# Mutating an antibody Fv against thioredoxin

A tryptophan beside thioredoxin's redox-active cysteines was the most distinctive residue of this site, presenting a broad aromatic ring on a surface loop.

Thioredoxin sequence: MSDLIINTTDANFDQDVLQSDVPVLVDFWATWCGPCKAIAPILEDLATEYQGKVKIVKVDVDNNPQAASRFGIRNIPTLFVFKGGEKVDSVMGLQPKAELAKVLDKHL

Starting Fv: VH: EVQLVQSGAEVKKPGSSVKVSCKASGYTFTTYYMSWVRQAPGQGLEWMGEIFSYIDDTYYAQKFQGRVTITADESTSTAYMELSSLRSEDTAVYYCARGSNDVQFGGEYWGQGTLVTVSS VL: NFMLTQPHSVSESPGKTVTISCTRSSGSNGYSYVQWYQQRPGSAPTTVIYRDDERLSGVPDRFSGSIDSSSNSASLTISGLKTEDEADYYCQSLDSSSRSGVFGGGTKLTVL

Modelled complex:
Amino acid sequence: MSDLIINTTDANFDQDVLQSDVPVLVDFWATWCGPCKAIAPILEDLATEYQGKVKIVKVDVDNNPQAASRFGIRNIPTLFVFKGGEKVDSVMGLQPKAELAKVLDKHL
Amino acid sequence: EVQLVQSGAEVKKPGSSVKVSCKASGYTFTTYYMSWVRQAPGQGLEWMGEIFSYIDDTYYAQKFQGRVTITADESTSTAYMELSSLRSEDTAVYYCARGSNDVQFGGEYWGQGTLVTVSS
Amino acid sequence: NFMLTQPHSVSESPGKTVTISCTRSSGSNGYSYVQWYQQRPGSAPTTVIYRDDERLSGVPDRFSGSIDSSSNSASLTISGLKTEDEADYYCQSLDSSSRSGVFGGGTKLTVL
């Protein structure tokens, strides 16, 4: 549930994402974003299903503008997959759970 | 193909309300924003608000807060915009526009427009 | 507070290139796409550019969009101008502070 999903900050981004020993799905979101709210329960499901295999991290772009700016975020939701400290995949907008699972599976 | 078909033109008296419909087809209605935009004669485009009906998430331009209500009926794939307390300056063409699921406020597809005339 | 400023009008000869600017005021988060719309007289707007620089299907290659993040601006460029390009052009982007889809004031393009 919420205990499995990390809400990172500008200060903690490198530790939570870049230094992870498993692939990380990073969700760039904001409270005013309807599609971001629609993805939230999907991410909860994926966090449970991929526990120990993939880490799920959320970045609130209003409170953490440096992380958003660092990666050139132009829209939300934007989801990046990091592996070994590098961005290896990305997904834009609302996607079905099955499509997100396919993206994660590519990087296990 | 994506189509947005709006209700017909209306003539209204000041102080009354108008409710414009926008019937959508050709896509999954609930997973895209539907925006409402108006254009007064000789003027530019003005954003009024939008709905993301998957979760009934609605937002309104501050200018219209308290006068505009945007709703959707998923079963008929129809969005509605109701504007109350009409004044002559509300005379305009009202458009619905569908955005994408990752770009808020974008209008990839537009309805044909609905002329609302508020007689003075 | 957020505003999108466009020139009121631009003009150019057939075959030439025109660029229409769209400058964002303060308050922009910088993570919103810019959309561009064409509106011919008496018609509904149509989308020509979405997501800053992507053409909608059926839009000619001579239409292009670009972003300059350092100046907080976007541009619509139309090369090989044709008389059919004569229209009003609007940009639009998000003001996240007011959660509003702000339009620019519009630019009347005249092809002489």

All structures and effects on binding were computed, and none was measured. H: and L: mark the binder's heavy and light chains, and unprefixed residues belong to the target. Numbering is sequential along each chain.

In the starting model, target W32 lay among H:Y59, H:Q104, L:Y31 and the CDR-L3 loop. The light chain also met R74, while the heavy chain covered the helix from G34 to A38 and reached L94. Each mutant was made from and compared with the working design, the best so far, which was initially this Fv.

## Y to F at position H:33, S to F at position L:96

Following these mutations, the binder was predicted to bind less tightly. H:F33 still lay against P35 but lacked the hydroxyl that had hydrogen-bonded to the G34 backbone. L:F96 touched W32, as serine had. The missing bond was a plausible cause, though L:Y31 also lost packing.

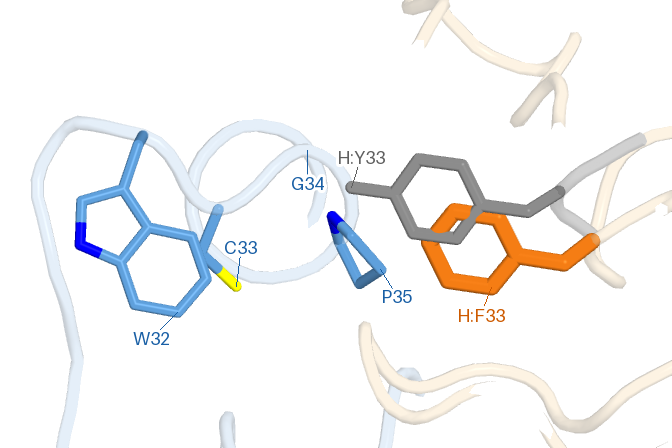
Y to F at position H:33 near G34 and P35, with the old side chain gray, the new one orange and target residues blue. Here and below, any dashes link polar atoms that lie close in one sampled model; the text goes by what most predictions agree on, which may be fewer bonds.

## Y to F at position L:31, R to K at position L:99

Relative to the working design, predicted affinity was neither raised nor lowered. L:F31 gave up V61 and a hydrogen bond to D62, while L:K99 lost arginine's bond to the W32 backbone. Both still rested on W32, suggesting that those bonds were dispensable.

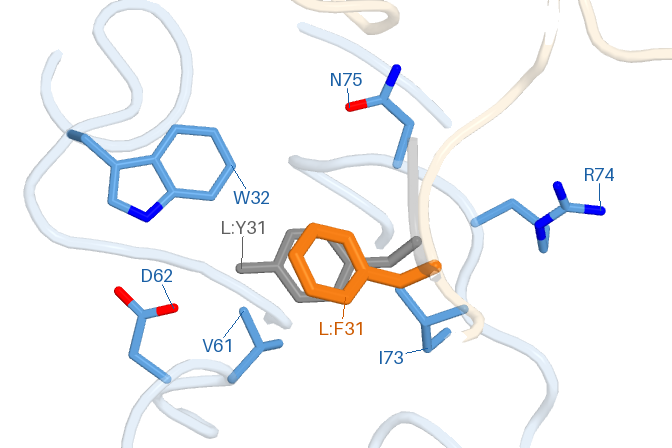
Y to F at position L:31, among W32, D62 and R74.

## Q to F at position H:104, S to D at position L:32

Computed affinity turned out essentially unchanged. H:F104 stayed against W32 but could not make glutamine's hydrogen bond to the I76 backbone. L:D32 exchanged backbone hydrogen bonds with R74 for a salt bridge. Gains and losses may have cancelled.

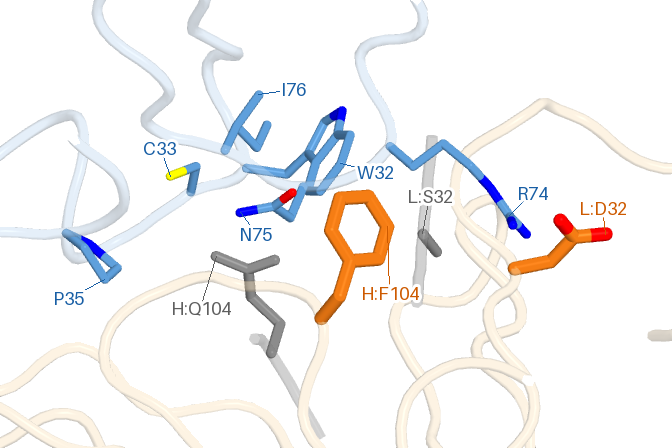
Q to F at position H:104 and S to D at position L:32, with W32, R74 and I76.

## D to E at position H:102, Y to I at position L:31

This mutant was expected to bind about as tightly as the working design. H:E102 leaned on N75, giving up a backbone hydrogen bond to it and contact with G93. L:I31 held none of tyrosine's contacts steadily. New bonds from L:R51 and L:D53 to R74 perhaps compensated.

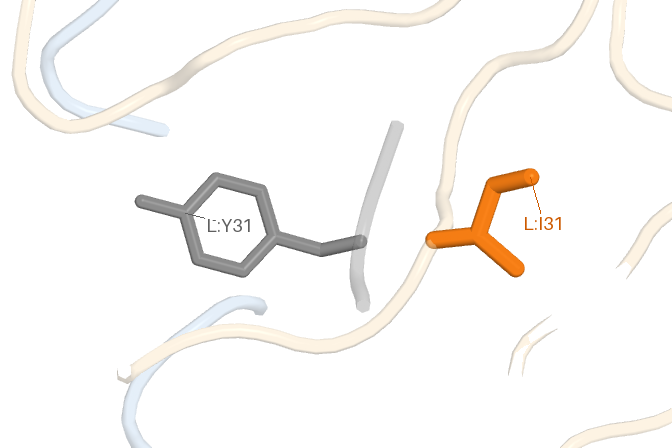
Y to I at position L:31, with the old binder laid onto the new pose and no target residue close enough to draw.

## D to N at position H:57, Y to W at position L:33

With this pair, modelled affinity was lowered. Neutral H:N57 lost the salt bridge to K37, and the bond from H:Y59 to that lysine also disappeared. L:W33 kept tyrosine's contacts and added M92, apparently too little to offset the loss.

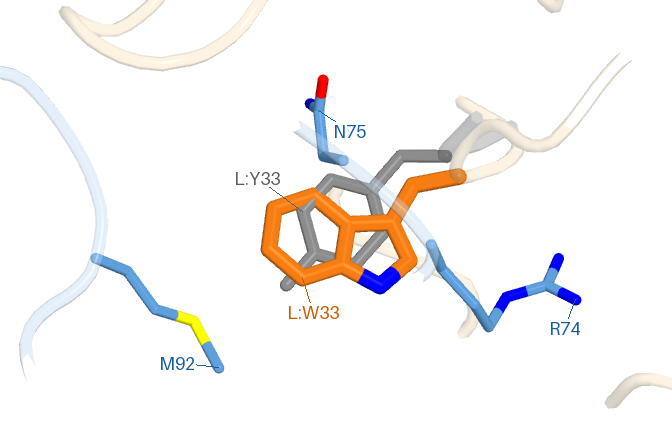
Y to W at position L:33, beside R74, N75 and M92.

## D to S at position L:52, R to N at position L:99

Predicted affinity turned out far lower. L:D52 had formed a salt bridge with R74, and L:R99 had lain against W32 and bonded to its backbone. Short, neutral replacements probably served neither role, but the mutant's placement was too uncertain to tell.

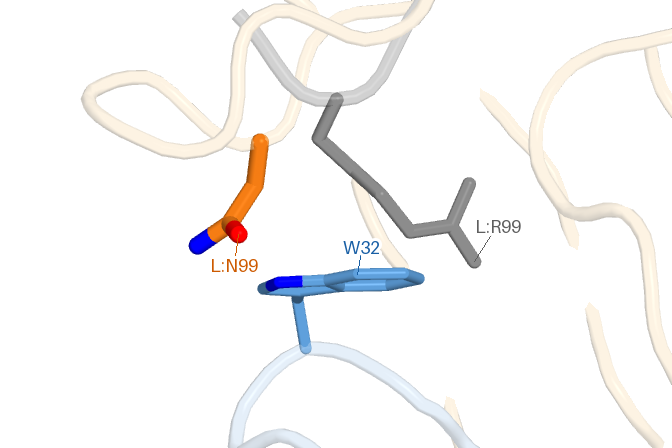
R to N at position L:99, with W32.

## F to N at position H:52, N to M at position H:101

After these mutations, weaker binding was predicted. No reliable arrangement of the complex emerged. Asparagine presumably covered G34 and P35 less well than the H:F52 ring, and methionine lacked the amide that had linked H:N101 to the L94 backbone.

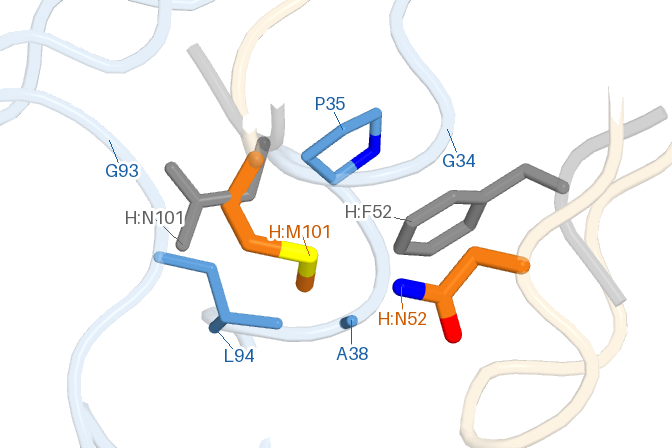
F to N at position H:52 and N to M at position H:101, with G34, P35 and L94.

## D to Y at position L:52, L to V at position L:94

Against the working design, computed affinity was sharply lowered. The new contacts could not be established. Tyrosine removed the negative charge facing R74, and valine shortened a side chain that had reached W32. Both mutants lacking L:D52 had fared very badly, pointing to its salt bridge without isolating it.

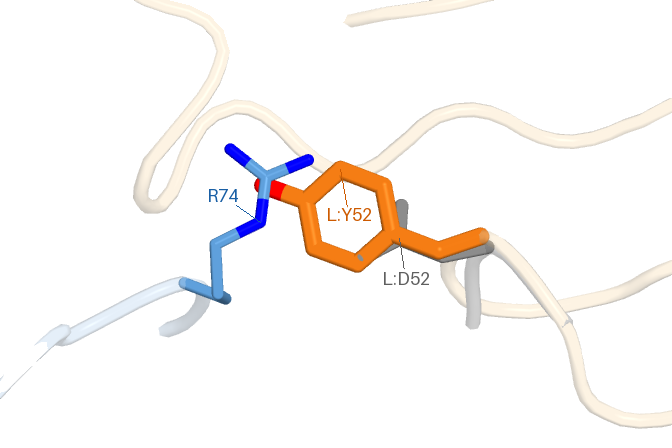
D to Y at position L:52 near R74, with the mutant laid onto the earlier design's pose.

## Y to H at position L:31, L to I at position L:94

Modelled affinity came out lower. Tyrosine had spanned W32, V61, I73 and R74, whereas L:H31 only grazed R74. L:I94 lost steady contact with W32, perhaps because isoleucine, although the same size as leucine, branches closer to the backbone.

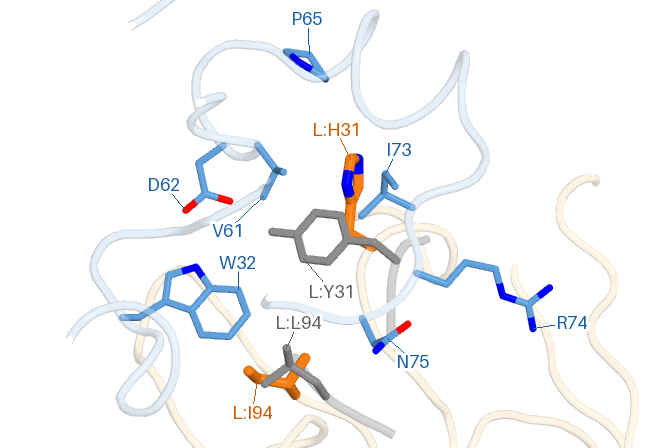
Y to H at position L:31 and L to I at position L:94, with W32, V61 and R74.

## Y to N at position L:31, R to W at position L:99

This binder was expected to hold the target less tightly. Its position was uncertain, so any explanation was tentative. Both original residues had touched W32; asparagine may have offered too little nonpolar surface, and rigid tryptophan may have fitted poorly where flexible arginine had been.

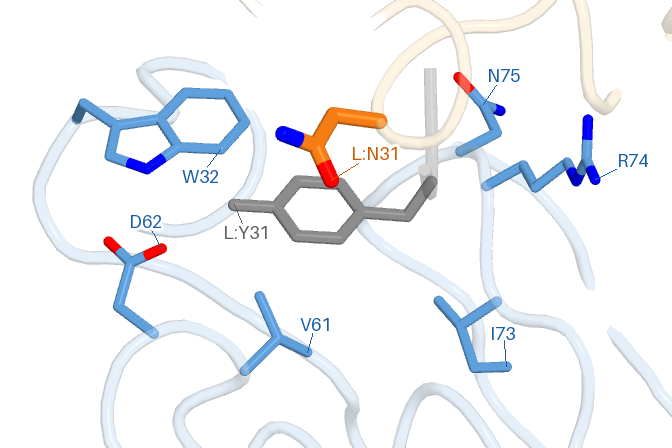
Y to N at position L:31, with W32, D62 and I73.

## T to W at position H:31, I to V at position H:55

Relative to the working design, predicted affinity was raised. Threonine had touched only L94, but the larger H:W31 extended across L94, Q95 and P96. H:V55 kept G34 and K37 and added A38, while H:N101 and H:D102 gained hydrogen bonds. Broader coverage of the loop plausibly helped, although neither mutation was tested alone. Both entered the working design.

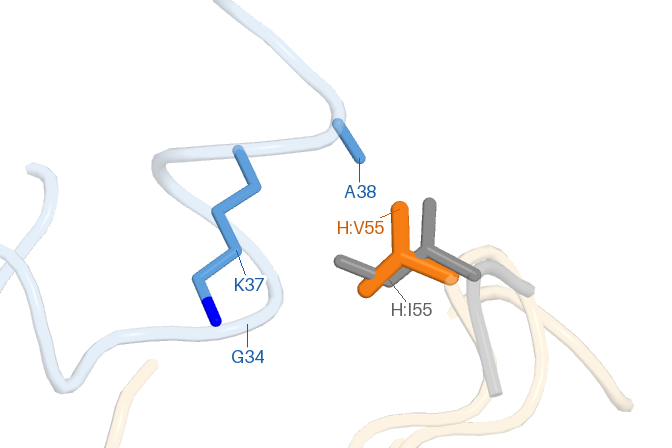
I to V at position H:55, beside G34, K37 and A38.

## Y to I at position L:31, S to G at position L:32

Computed affinity turned out higher. L:I31 gave up tyrosine's hydrogen bonds, by then to V61 and N75, but nestled against W32 and the stretch from I73 to I76. L:G32 preserved the backbone bonds to R74. The same isoleucine had earlier found no steady contact, so glycine's flexibility may have let it settle, though the heavy chain also differed. Both mutations were carried forward.

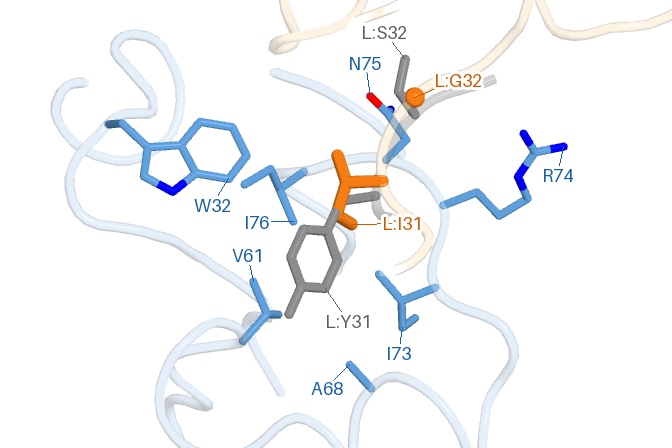
Y to I at position L:31 and S to G at position L:32, with W32, I73, R74 and I76.

## F to V at position H:52, Y to V at position H:59

Following these mutations, much weaker binding was predicted. H:F52 had covered G34, P35 and A38, and H:Y59 had met W32 through both packing and a hydrogen bond. The mutant could not be placed reliably; valines were probably too short to replace the rings.

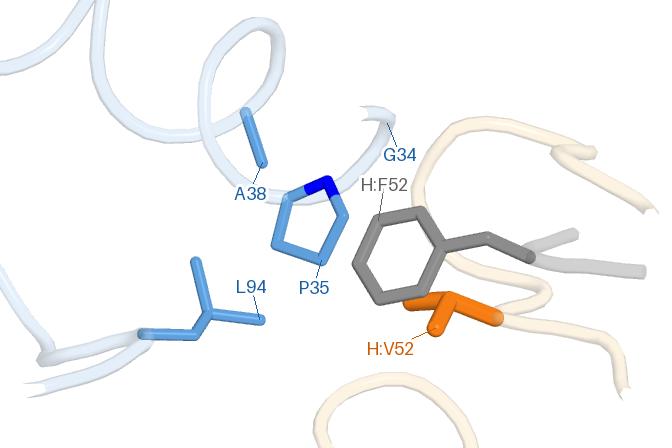
F to V at position H:52, with G34, P35 and A38.

## Y to V at position H:59, N to I at position L:29

Here, modelled affinity was lowered. H:V59 lost its hold on W32, and the salt bridge from H:D57 to K37 vanished too. L:N29 had only brushed the target and L:I29 made no lasting contact, so the tyrosine seemed the more important loss.

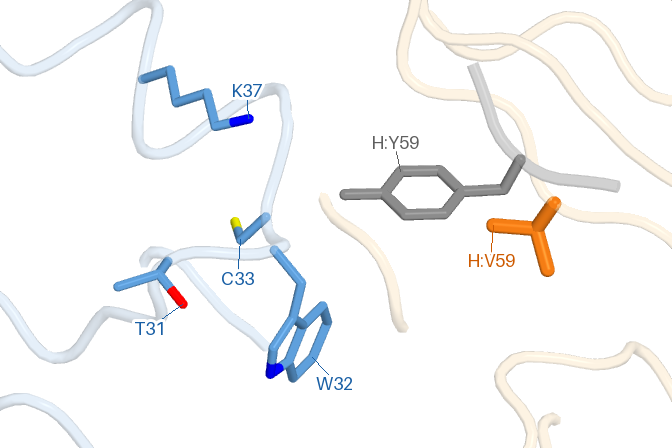
Y to V at position H:59, with W32 and K37.

## N to W at position H:101, D to F at position H:102

Predicted affinity came out far lower. These small polar residues had hydrogen-bonded to the L94 backbone and to N75, respectively. Adjacent bulky rings may have crowded CDR-H3 against the target, but there was no dependable structure to confirm it.

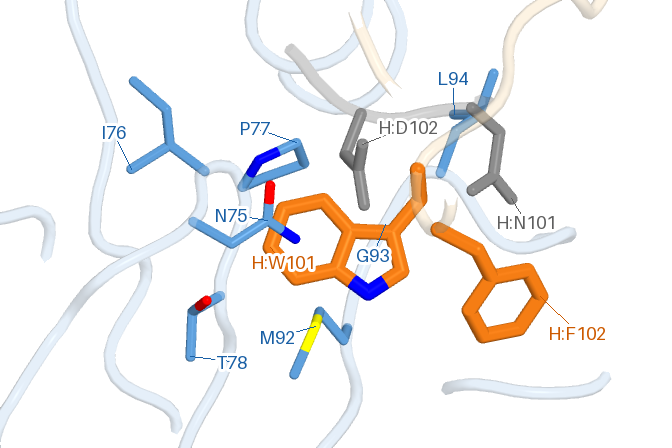
N to W at position H:101 and D to F at position H:102, laid onto the earlier design's pose near N75, G93 and L94.

## Y to F at position H:33, N to V at position H:101

This mutant was expected to bind far less tightly. Each mutation removed a side-chain group that had bonded to target backbone, at G34 and L94 respectively. Burying backbone polar groups without partners is costly, a possible explanation, although the new geometry remained unresolved.

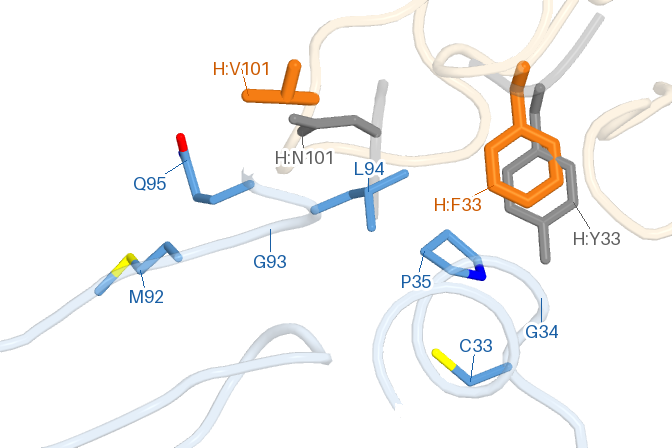
Y to F at position H:33 and N to V at position H:101, with G34, P35 and L94.

## W to I at position H:31, N to W at position H:101

Compared with the working design, computed affinity was reduced. H:I31 reached L94 but no longer Q95 or P96. H:W101 lay on M92 and G93 without asparagine's hydrogen bonds to L94. Either loss could have contributed.

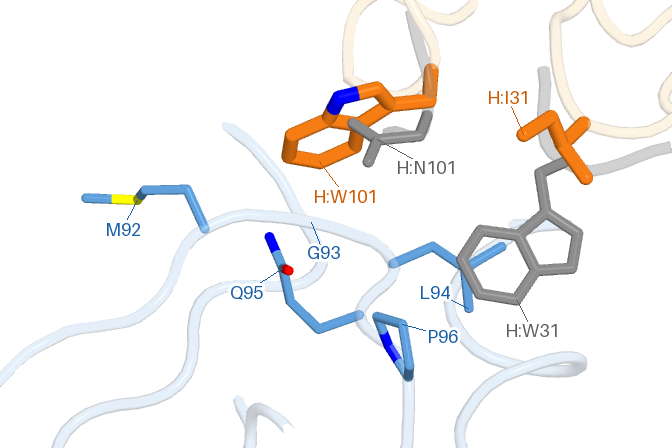
W to I at position H:31 and N to W at position H:101, along M92 to P96.

## Y to P at position L:33, R to K at position L:99

Predicted affinity turned out higher. L:P33 kept R74 and N75 but lost M92, and L:K99 stayed on W32 without bonding to its backbone. These local contacts did not explain the gain. Proline may have stiffened CDR-L1, and elsewhere H:N101 gained packing against P35 and L94 while H:D102 formed a backbone bond with I76. Both mutations were kept.

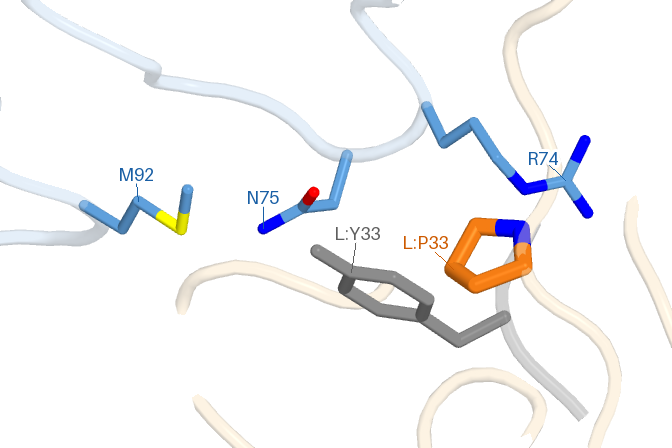
Y to P at position L:33, with R74, N75 and M92.

## The final design

The best design carried H:W31, H:V55, L:I31, L:G32, L:P33 and L:K99. It was predicted to bind far better than the start, with moderate confidence in its modelled interface.

Final sequence: VH: EVQLVQSGAEVKKPGSSVKVSCKASGYTFTWYYMSWVRQAPGQGLEWMGEIFSYVDDTYYAQKFQGRVTITADESTSTAYMELSSLRSEDTAVYYCARGSNDVQFGGEYWGQGTLVTVSS VL: NFMLTQPHSVSESPGKTVTISCTRSSGSNGIGPVQWYQQRPGSAPTTVIYRDDERLSGVPDRFSGSIDSSSNSASLTISGLKTEDEADYYCQSLDSSSKSGVFGGGTKLTVL

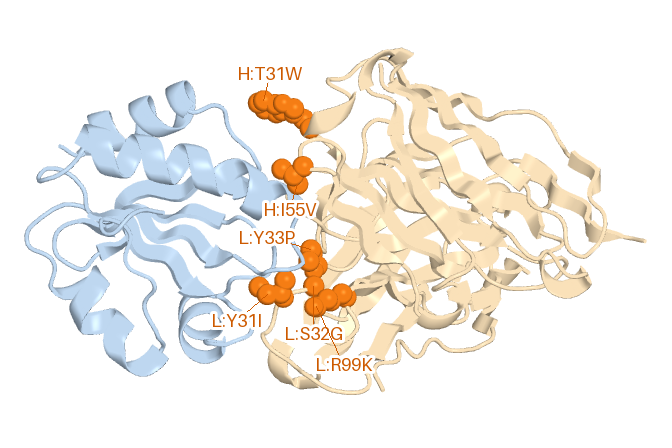
The whole final complex, with the target pale blue, the binder pale orange and side chains that differ from the start as orange spheres.

## What thioredoxin wanted from a binder

Because mutations came in pairs, preferences at single positions remained inferences. Around W32, the predictions favored a largely nonpolar enclosure: tyrosine at H:59, leucine at L:94, a long lysine or arginine at L:99, and isoleucine at L:31 when followed by glycine. At R74, they favored the negative charge of L:D52, backbone hydrogen bonds from L:G32 and packing from L:P33.

Along the helix, they favored an aromatic ring at H:52, a tyrosine hydroxyl at H:33, compact valine at H:55 and aspartate at H:57 opposite K37. Near L94, they favored a broad tryptophan at H:31 together with a small, hydrogen-bonding asparagine at H:101.

The predictions argued against neutralizing the partners of R74 or K37, shrinking the rings at H:52 and H:59, putting histidine or asparagine at L:31, and replacing H:N101 with a hydrophobic side chain.